A minibinder for an 8-oxo-dGTP diphosphatase

The surface this binder covers on 8-oxo-dGTP diphosphatase, an enzyme from Alphaproteobacteria, is a largely hydrophobic patch of strands bordered by loops and helices. The 69-residue binder lays its second helix across it. None of these binders has been made or assayed; structures and outcomes alike are computed.

Target sequence: MTDRRIVYVSAGVLMQPDRTLLVARRPAGKAMAGLWELPGGKIEVGETPEEALVRELREEIAVTVHPAKASPLTFASHAYDNFHLVMPVFLVRDWDGEPTPREGQELKFVAPGDLHDLDAPEADLPLFDFIRDFDKAGGFA

Starting binder: MSEAEKILKKAEEIYQAIKEILTTEIEESEDEEEKMALRIMLFFVDADYNQIAFLIKKLEEEEKKKEKQ

Each mutant is built on the current lead, initially the starting binder, and compared with it. Edited residues belong to the binder, and the residues they touch belong to the target.

1. Q: Binder Arg39 rests on target Thr48, and Phe43 covers target Pro72, Thr74, Pro88, Val89 and Phe90. What's the predicted binding verdict on R39E with F43H? A: Strongly unfavorable. No reliable complex emerges. Histidine may be too polar for that patch, and glutamate may be repelled by the acidic loop nearby.

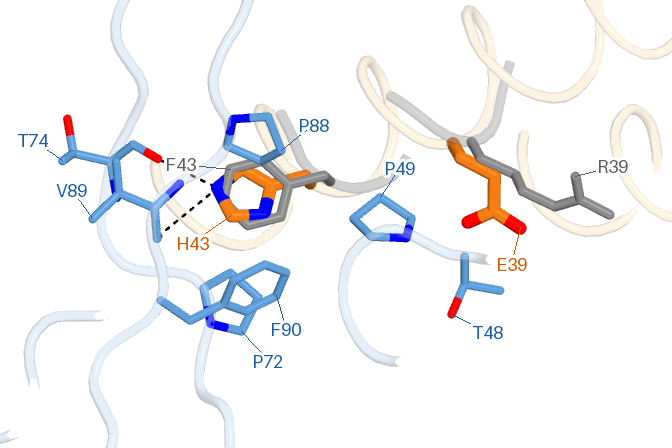
F43H and R39E near target Thr48, Pro72, Pro88 and Phe90, with old side chains gray, new ones orange and target residues blue. Each close-up shows one of several predicted models, with close polar atoms joined by dashes; the text follows the consensus of the predictions, so the two can differ.

2. Q: Binder Glu32 touches target Val45, while Phe43 fills the patch around target Pro88. True or false: E32D with F43S would outperform the current lead in predicted binding. A: False, it would fall far short. The binder's placement becomes uncertain. Serine probably leaves the greasy patch uncovered, though the shorter acid could contribute.

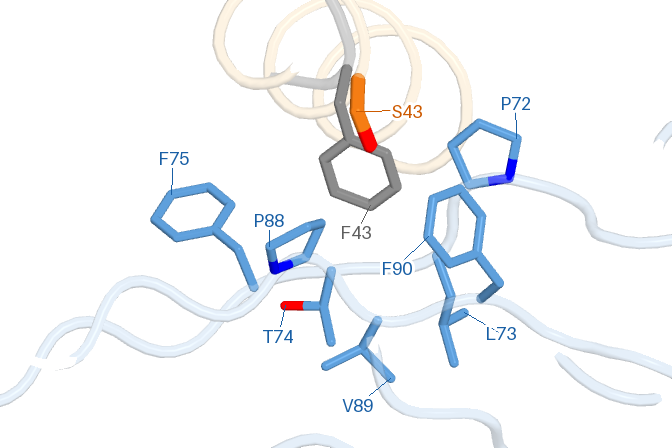
F43S beside target Pro72, Thr74, Pro88 and Phe90.

3. Q: Binder Ile40 sits against target Tyr8 and Pro88. Is I40V harmful or helpful to the modelled complex? A: Helpful, and this mutant becomes the current lead. Valine keeps both partners with one carbon fewer, which suggests a tight space where a smaller hydrophobic group settles more easily.

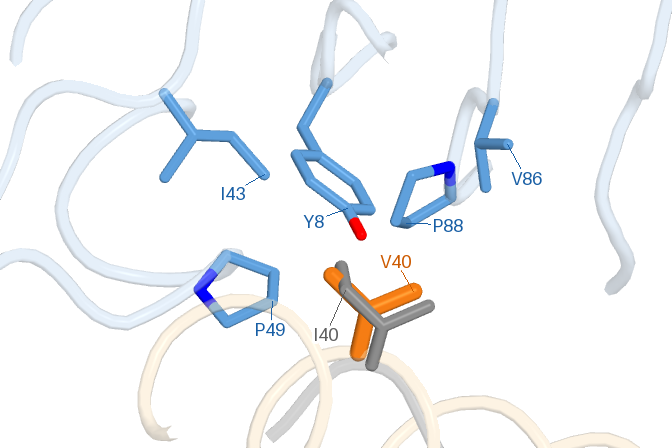
I40V beside target Tyr8 and Pro88.

4. Q: Binder Met36 lies on target Tyr8 and Ile43, while Asp48 has no lasting partner. For predicted binding, is M36I with D48I an upgrade or a downgrade? A: An upgrade, and both edits carry forward. Ile36 meets target Tyr8 and Val45, and binder Arg39 gains target Pro49. Ile48 makes no lasting contact either. Snugger packing by the loop or a steadier helix could explain the gain, but neither edit can claim it alone.

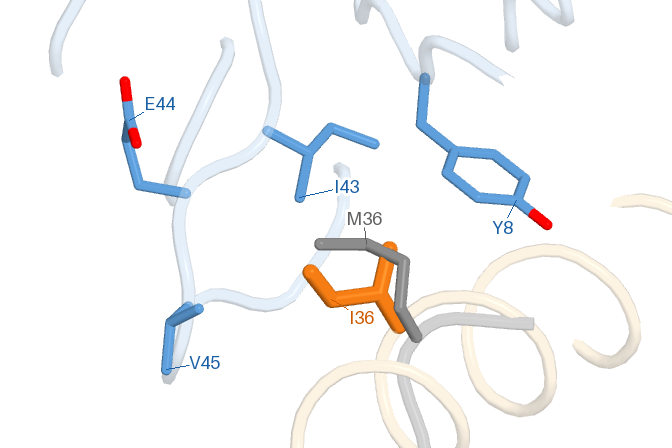
M36I beside target Tyr8, Ile43 and Val45.

5. Q: Binder Val40 touches target Tyr8 and Pro88. What's the predicted verdict on restoring isoleucine with V40I? A: Unfavorable, with much weaker binding expected. Ile40 keeps both partners and binder Gln51 gains target Phe134, but binder Ile36 loses target Val45 and binder Arg39 loses target Pro49. The extra carbon seems to nudge the helix away from the loop.

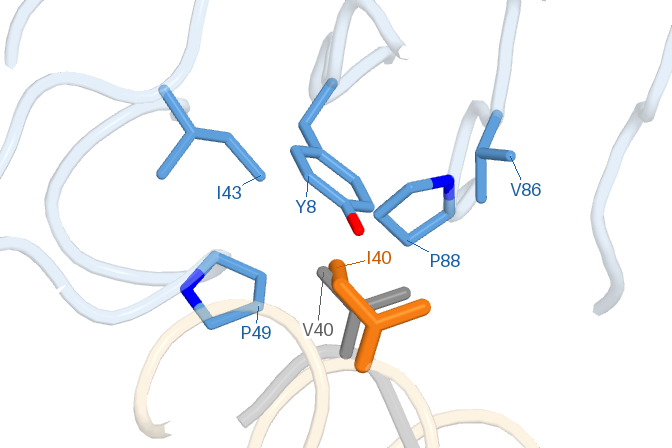
V40I beside target Tyr8, Pro49 and Pro88.

6. Q: Binder Glu32 leans on target Val45, and Ala47 on target Pro72. True or false: E32F with A47V is expected to bind better than the current lead. A: False, it would underperform badly. Phe32 retains Val45, and Val47 adds target Leu73 and Thr74. However, binder Ile36 loses Val45, and binder Asn50 loses its hydrogen bond to the target's Pro72 backbone. Added bulk at either site may prop the helix out of position.

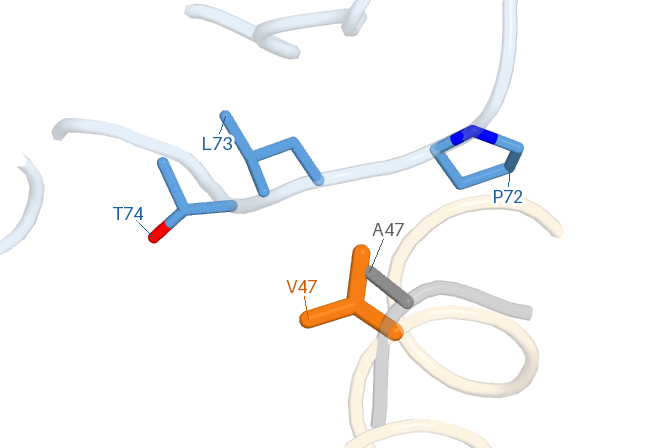
A47V beside target Pro72, Leu73 and Thr74.

7. Q: Binder Ile36 contacts target Tyr8 and Val45. Does I36T harm or help the modelled complex? A: Neither; it is roughly neutral, and the current lead stays. Threonine holds Tyr8 but lets go of Val45. Its similar branched shape apparently suffices at this edge of the interface.

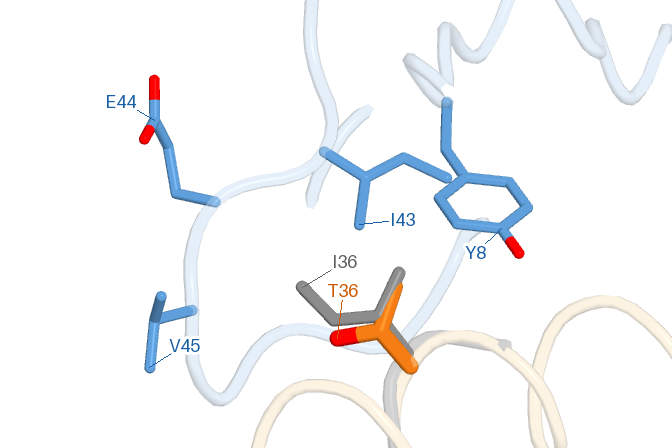
I36T beside target Tyr8 and Val45.

8. Q: Binder Phe44 lies over target Phe75 and Val86, and Ala47 over target Pro72. Is F44Y with A47V a predicted upgrade or downgrade? A: A downgrade. Tyr44 keeps both partners, and Val47 spreads onto target Leu73, Thr74 and Phe75, yet binder Asn50 again loses its hydrogen bond. That repeated loss points to crowding by valine, although the tyrosine hydroxyl may also cost something.

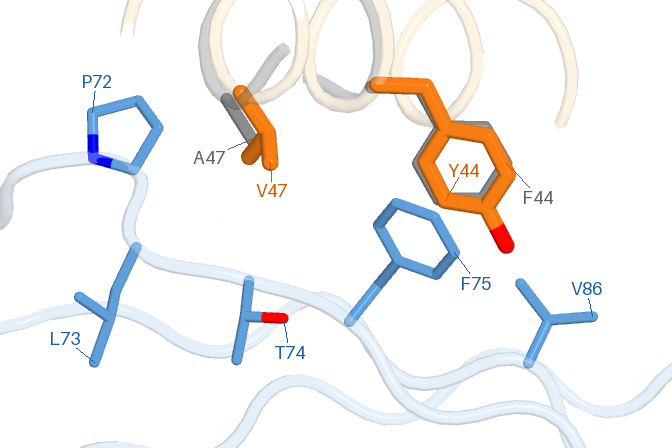
A47V and F44Y beside target Pro72, Leu73, Phe75 and Val86.

9. Q: Binder Arg39 touches target Thr48 and Pro49, and Phe43 spans target Pro72, Pro88 and their neighbors. What's the computed verdict on R39N with F43L? A: Heavily unfavorable. The model finds no convincing binding position. Leucine is still hydrophobic, so its shape may be at fault, or asparagine may be too short to lie along the loop.

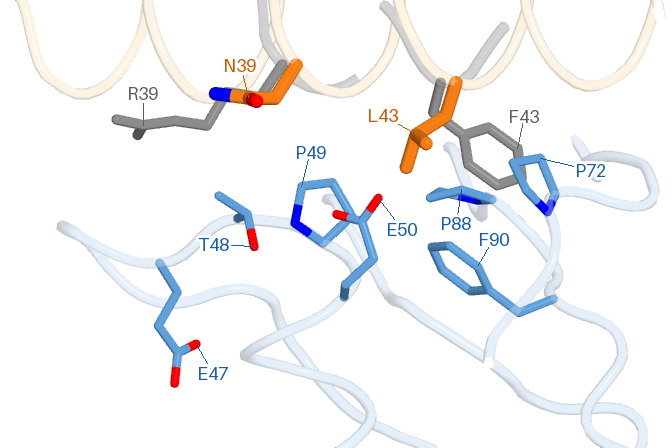
F43L and R39N near target Thr48, Pro49, Pro72 and Phe90.

10. Q: Binder Gln51 hydrogen-bonds to the backbone of target Leu73 and rests on target Phe130. True or false: Q51N would beat the current lead in predicted binding. A: False, it would underperform. Asparagine preserves both interactions, so the contacts don't explain the drop. Perhaps the shorter side chain reaches less comfortably in this setting.

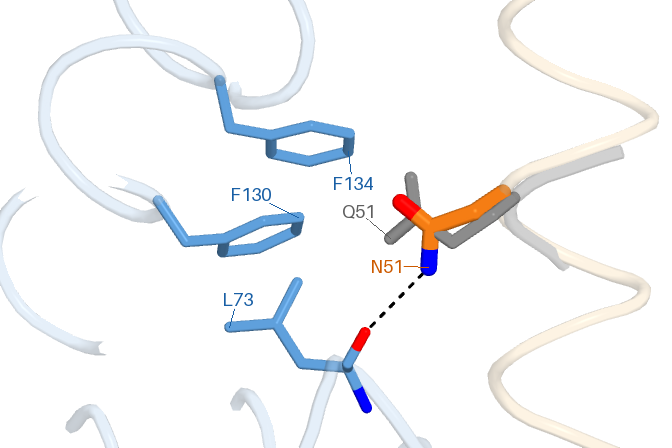
Q51N beside target Leu73, Phe130 and Phe134.

11. Q: Binder Phe43 occupies the patch around target Pro72 and Pro88, while Gln51 links target Leu73 and Phe130. Is F43N with Q51A harmful or helpful in the prediction? A: Very harmful. Asn43 touches target Pro49 and Phe90 and hydrogen-bonds to target Glu50, but leaves Pro72 and Pro88. Ala51 has no lasting partner. Binder Phe44 gains target Pro88 and binder Ala47 gains target Leu73, apparently too little to offset the lost packing and backbone bond.

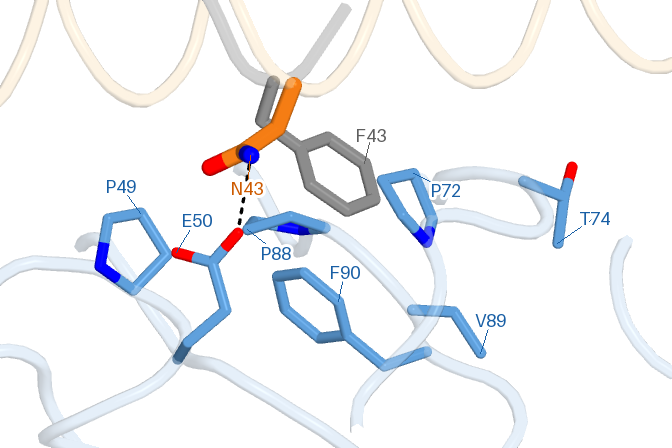
F43N beside target Pro49, Glu50, Pro88 and Phe90.

12. Q: Binder Ile36 and Val40 share target Tyr8, and touch target Val45 and Pro88 respectively. For expected binding, is I36Y with V40R an upgrade or a downgrade? A: A steep downgrade. No dependable docking remains. Arginine probably forces bulk and charge into a site where even isoleucine fits poorly, while tyrosine's share is unknown.

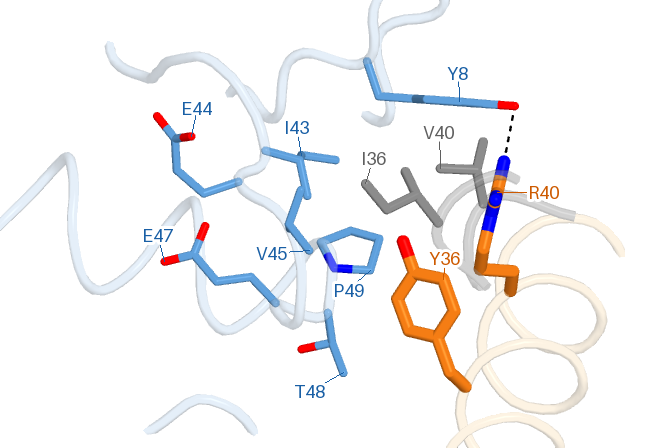
V40R and I36Y near target Tyr8, Ile43, Val45 and Pro49.

13. Q: Binder Glu32 meets target Val45, and Val40 nestles against target Tyr8 and Pro88. What's the predicted verdict on E32R with V40N? A: Unfavorable by a wide margin. The complex cannot be modelled with confidence. Asparagine is fairly small, but burying its amide against hydrophobic partners is likely costly. The charge reversal could matter too.

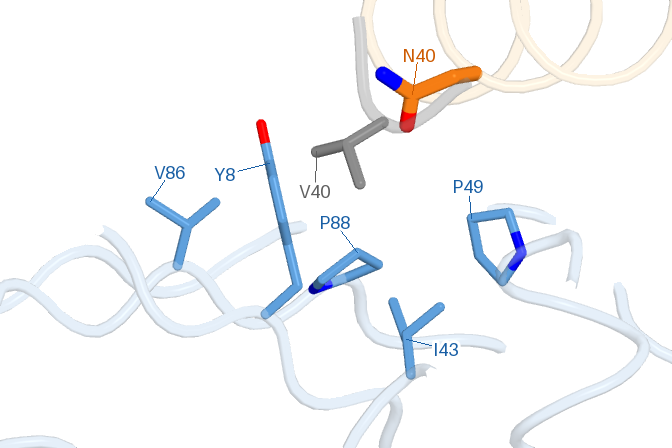
V40N beside target Tyr8, Val86 and Pro88.

14. Q: Binder Phe44 covers target Phe75 and Val86, and Ala47 sits close to target Pro72. True or false: F44K with A47R would improve predicted binding. A: False, it would do far worse. The binder finds no clear resting place. Two long, charged side chains now face mostly nonpolar surface, probably with little room and no compensation for shedding water.

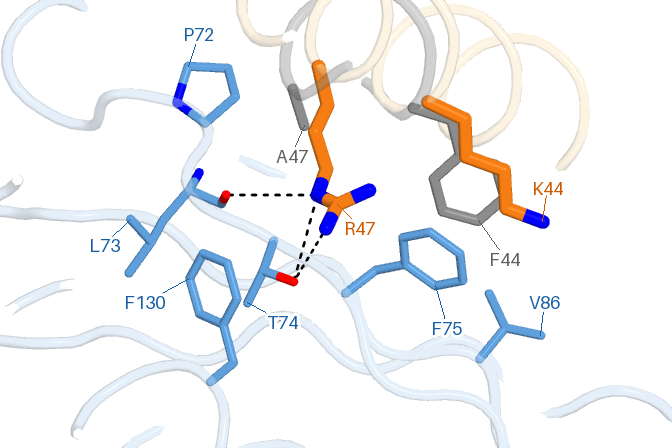
A47R and F44K near target Pro72, Phe75 and Val86.

15. Q: Binder Arg39 lies along target Thr48 and Pro49. Is R39Q expected to harm or help the complex? A: Neither, so the current lead is unchanged. Glutamine keeps both contacts, suggesting that the side chain's carbon stem matters more here than a positive charge.

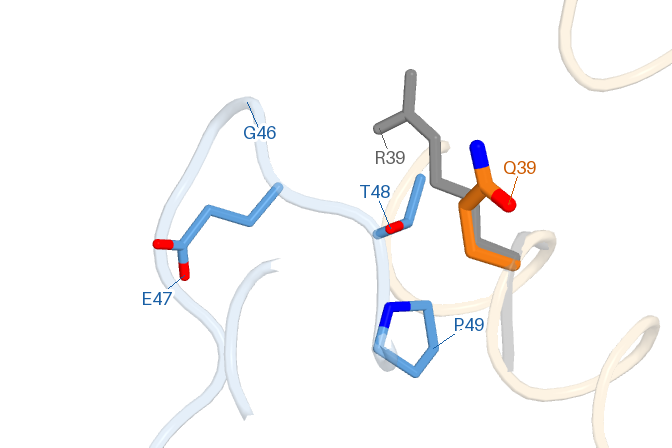
R39Q beside target Thr48 and Pro49.

16. Q: Binder Phe43 touches target Pro72, Thr74, Pro88, Val89 and Phe90, and Phe44 touches target Phe75 and Val86. Is F43V with F44I a predicted upgrade or downgrade? A: An upgrade, giving a new current lead. Val43 contacts target Pro49, Pro72, Pro88 and Phe90, while Ile44 keeps only Phe75. Binder Ala37 now reaches target Tyr8, and binder Ala47 gains target Leu73 and Thr74. Together, the smaller branched side chains seem to let the helix sit closer.

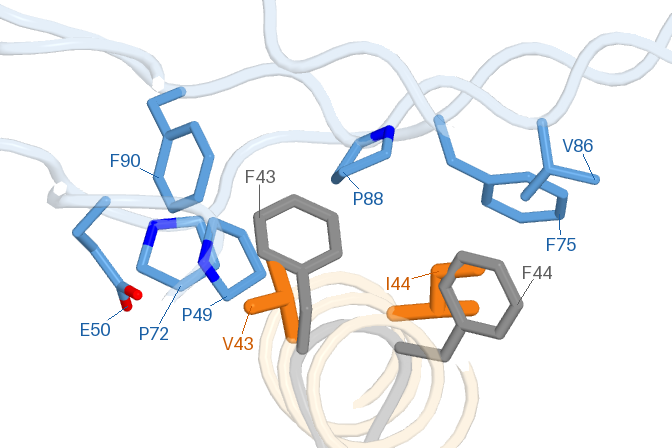
F43V and F44I beside target Pro49, Pro72, Phe75, Pro88 and Phe90.

17. Q: Binder Arg39 rests on target Thr48 and Pro49, and Val40 on target Tyr8 and Pro88. What's the modelled verdict on R39Y with V40L? A: Sharply unfavorable. No trustworthy arrangement of the complex appears. Leucine may overfill the space at position 40, as isoleucine seems to, though the tyrosine ring could also crowd the loop.

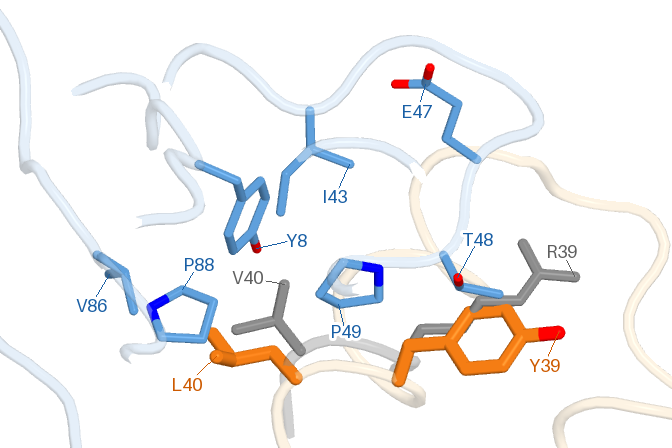
V40L and R39Y near target Tyr8, Thr48, Pro49 and Pro88.

18. Q: Binder Gln51 bonds to the target's Leu73 backbone and touches target Phe130, while Leu55 has no regular partner. True or false: Q51N with L55K would outperform the current lead in predicted binding. A: False, the two would roughly tie, and neither edit is kept. Asn51 loses the hydrogen bond and only grazes target Phe130 and Phe134, and Lys55 makes no lasting contact. The contacts don't explain the tie; lysine or the altered packing at 43 and 44 might offset the earlier cost of Q51N.

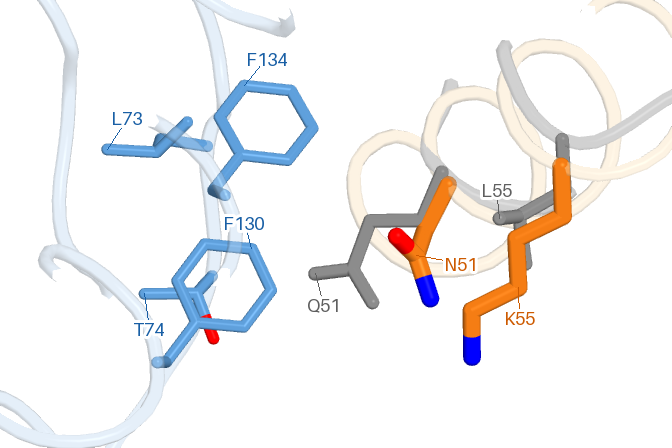
Q51N and L55K near target Leu73, Phe130 and Phe134.

The best design overall is mutant 16, carrying M36I, I40V, F43V, F44I and D48I. It is predicted to bind far better than the starting binder, with a confidently modelled interface.

Final binder: MSEAEKILKKAEEIYQAIKEILTTEIEESEDEEEKIALRVMLVIVDAIYNQIAFLIKKLEEEEKKKEKQ

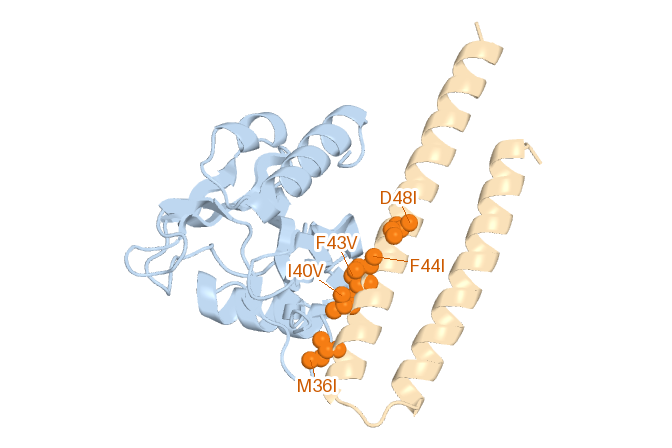
The final complex, with the target pale blue, the binder pale orange and side chains that differ from the start as orange spheres.

What does this target want from a binder? The predictions favor a close-lying helix with compact hydrophobic side chains at its center. Binder position 40 prefers valine against target Tyr8 and Pro88. Valine at 43 and isoleucine at 44 work as a pair over target Pro72, Pro88, Phe90 and Phe75, and alanine at 47 appears to leave room for close approach.

At one end, the target's loop accepts isoleucine or threonine at binder position 36, and arginine or glutamine at 39. Toward the other, binder Asn50, Gln51 and Lys58 hydrogen-bond to the backbone of target Pro72, Leu73 and Ala137 respectively, and binder Phe54 covers target Phe134 and the chain's tail, although positions 50, 54 and 58 are never varied.

The predictions disfavor extra bulk at 40 or 47, and polar or charged groups at 40, 43, 44 or 47, with the caution that most of this evidence comes from paired edits.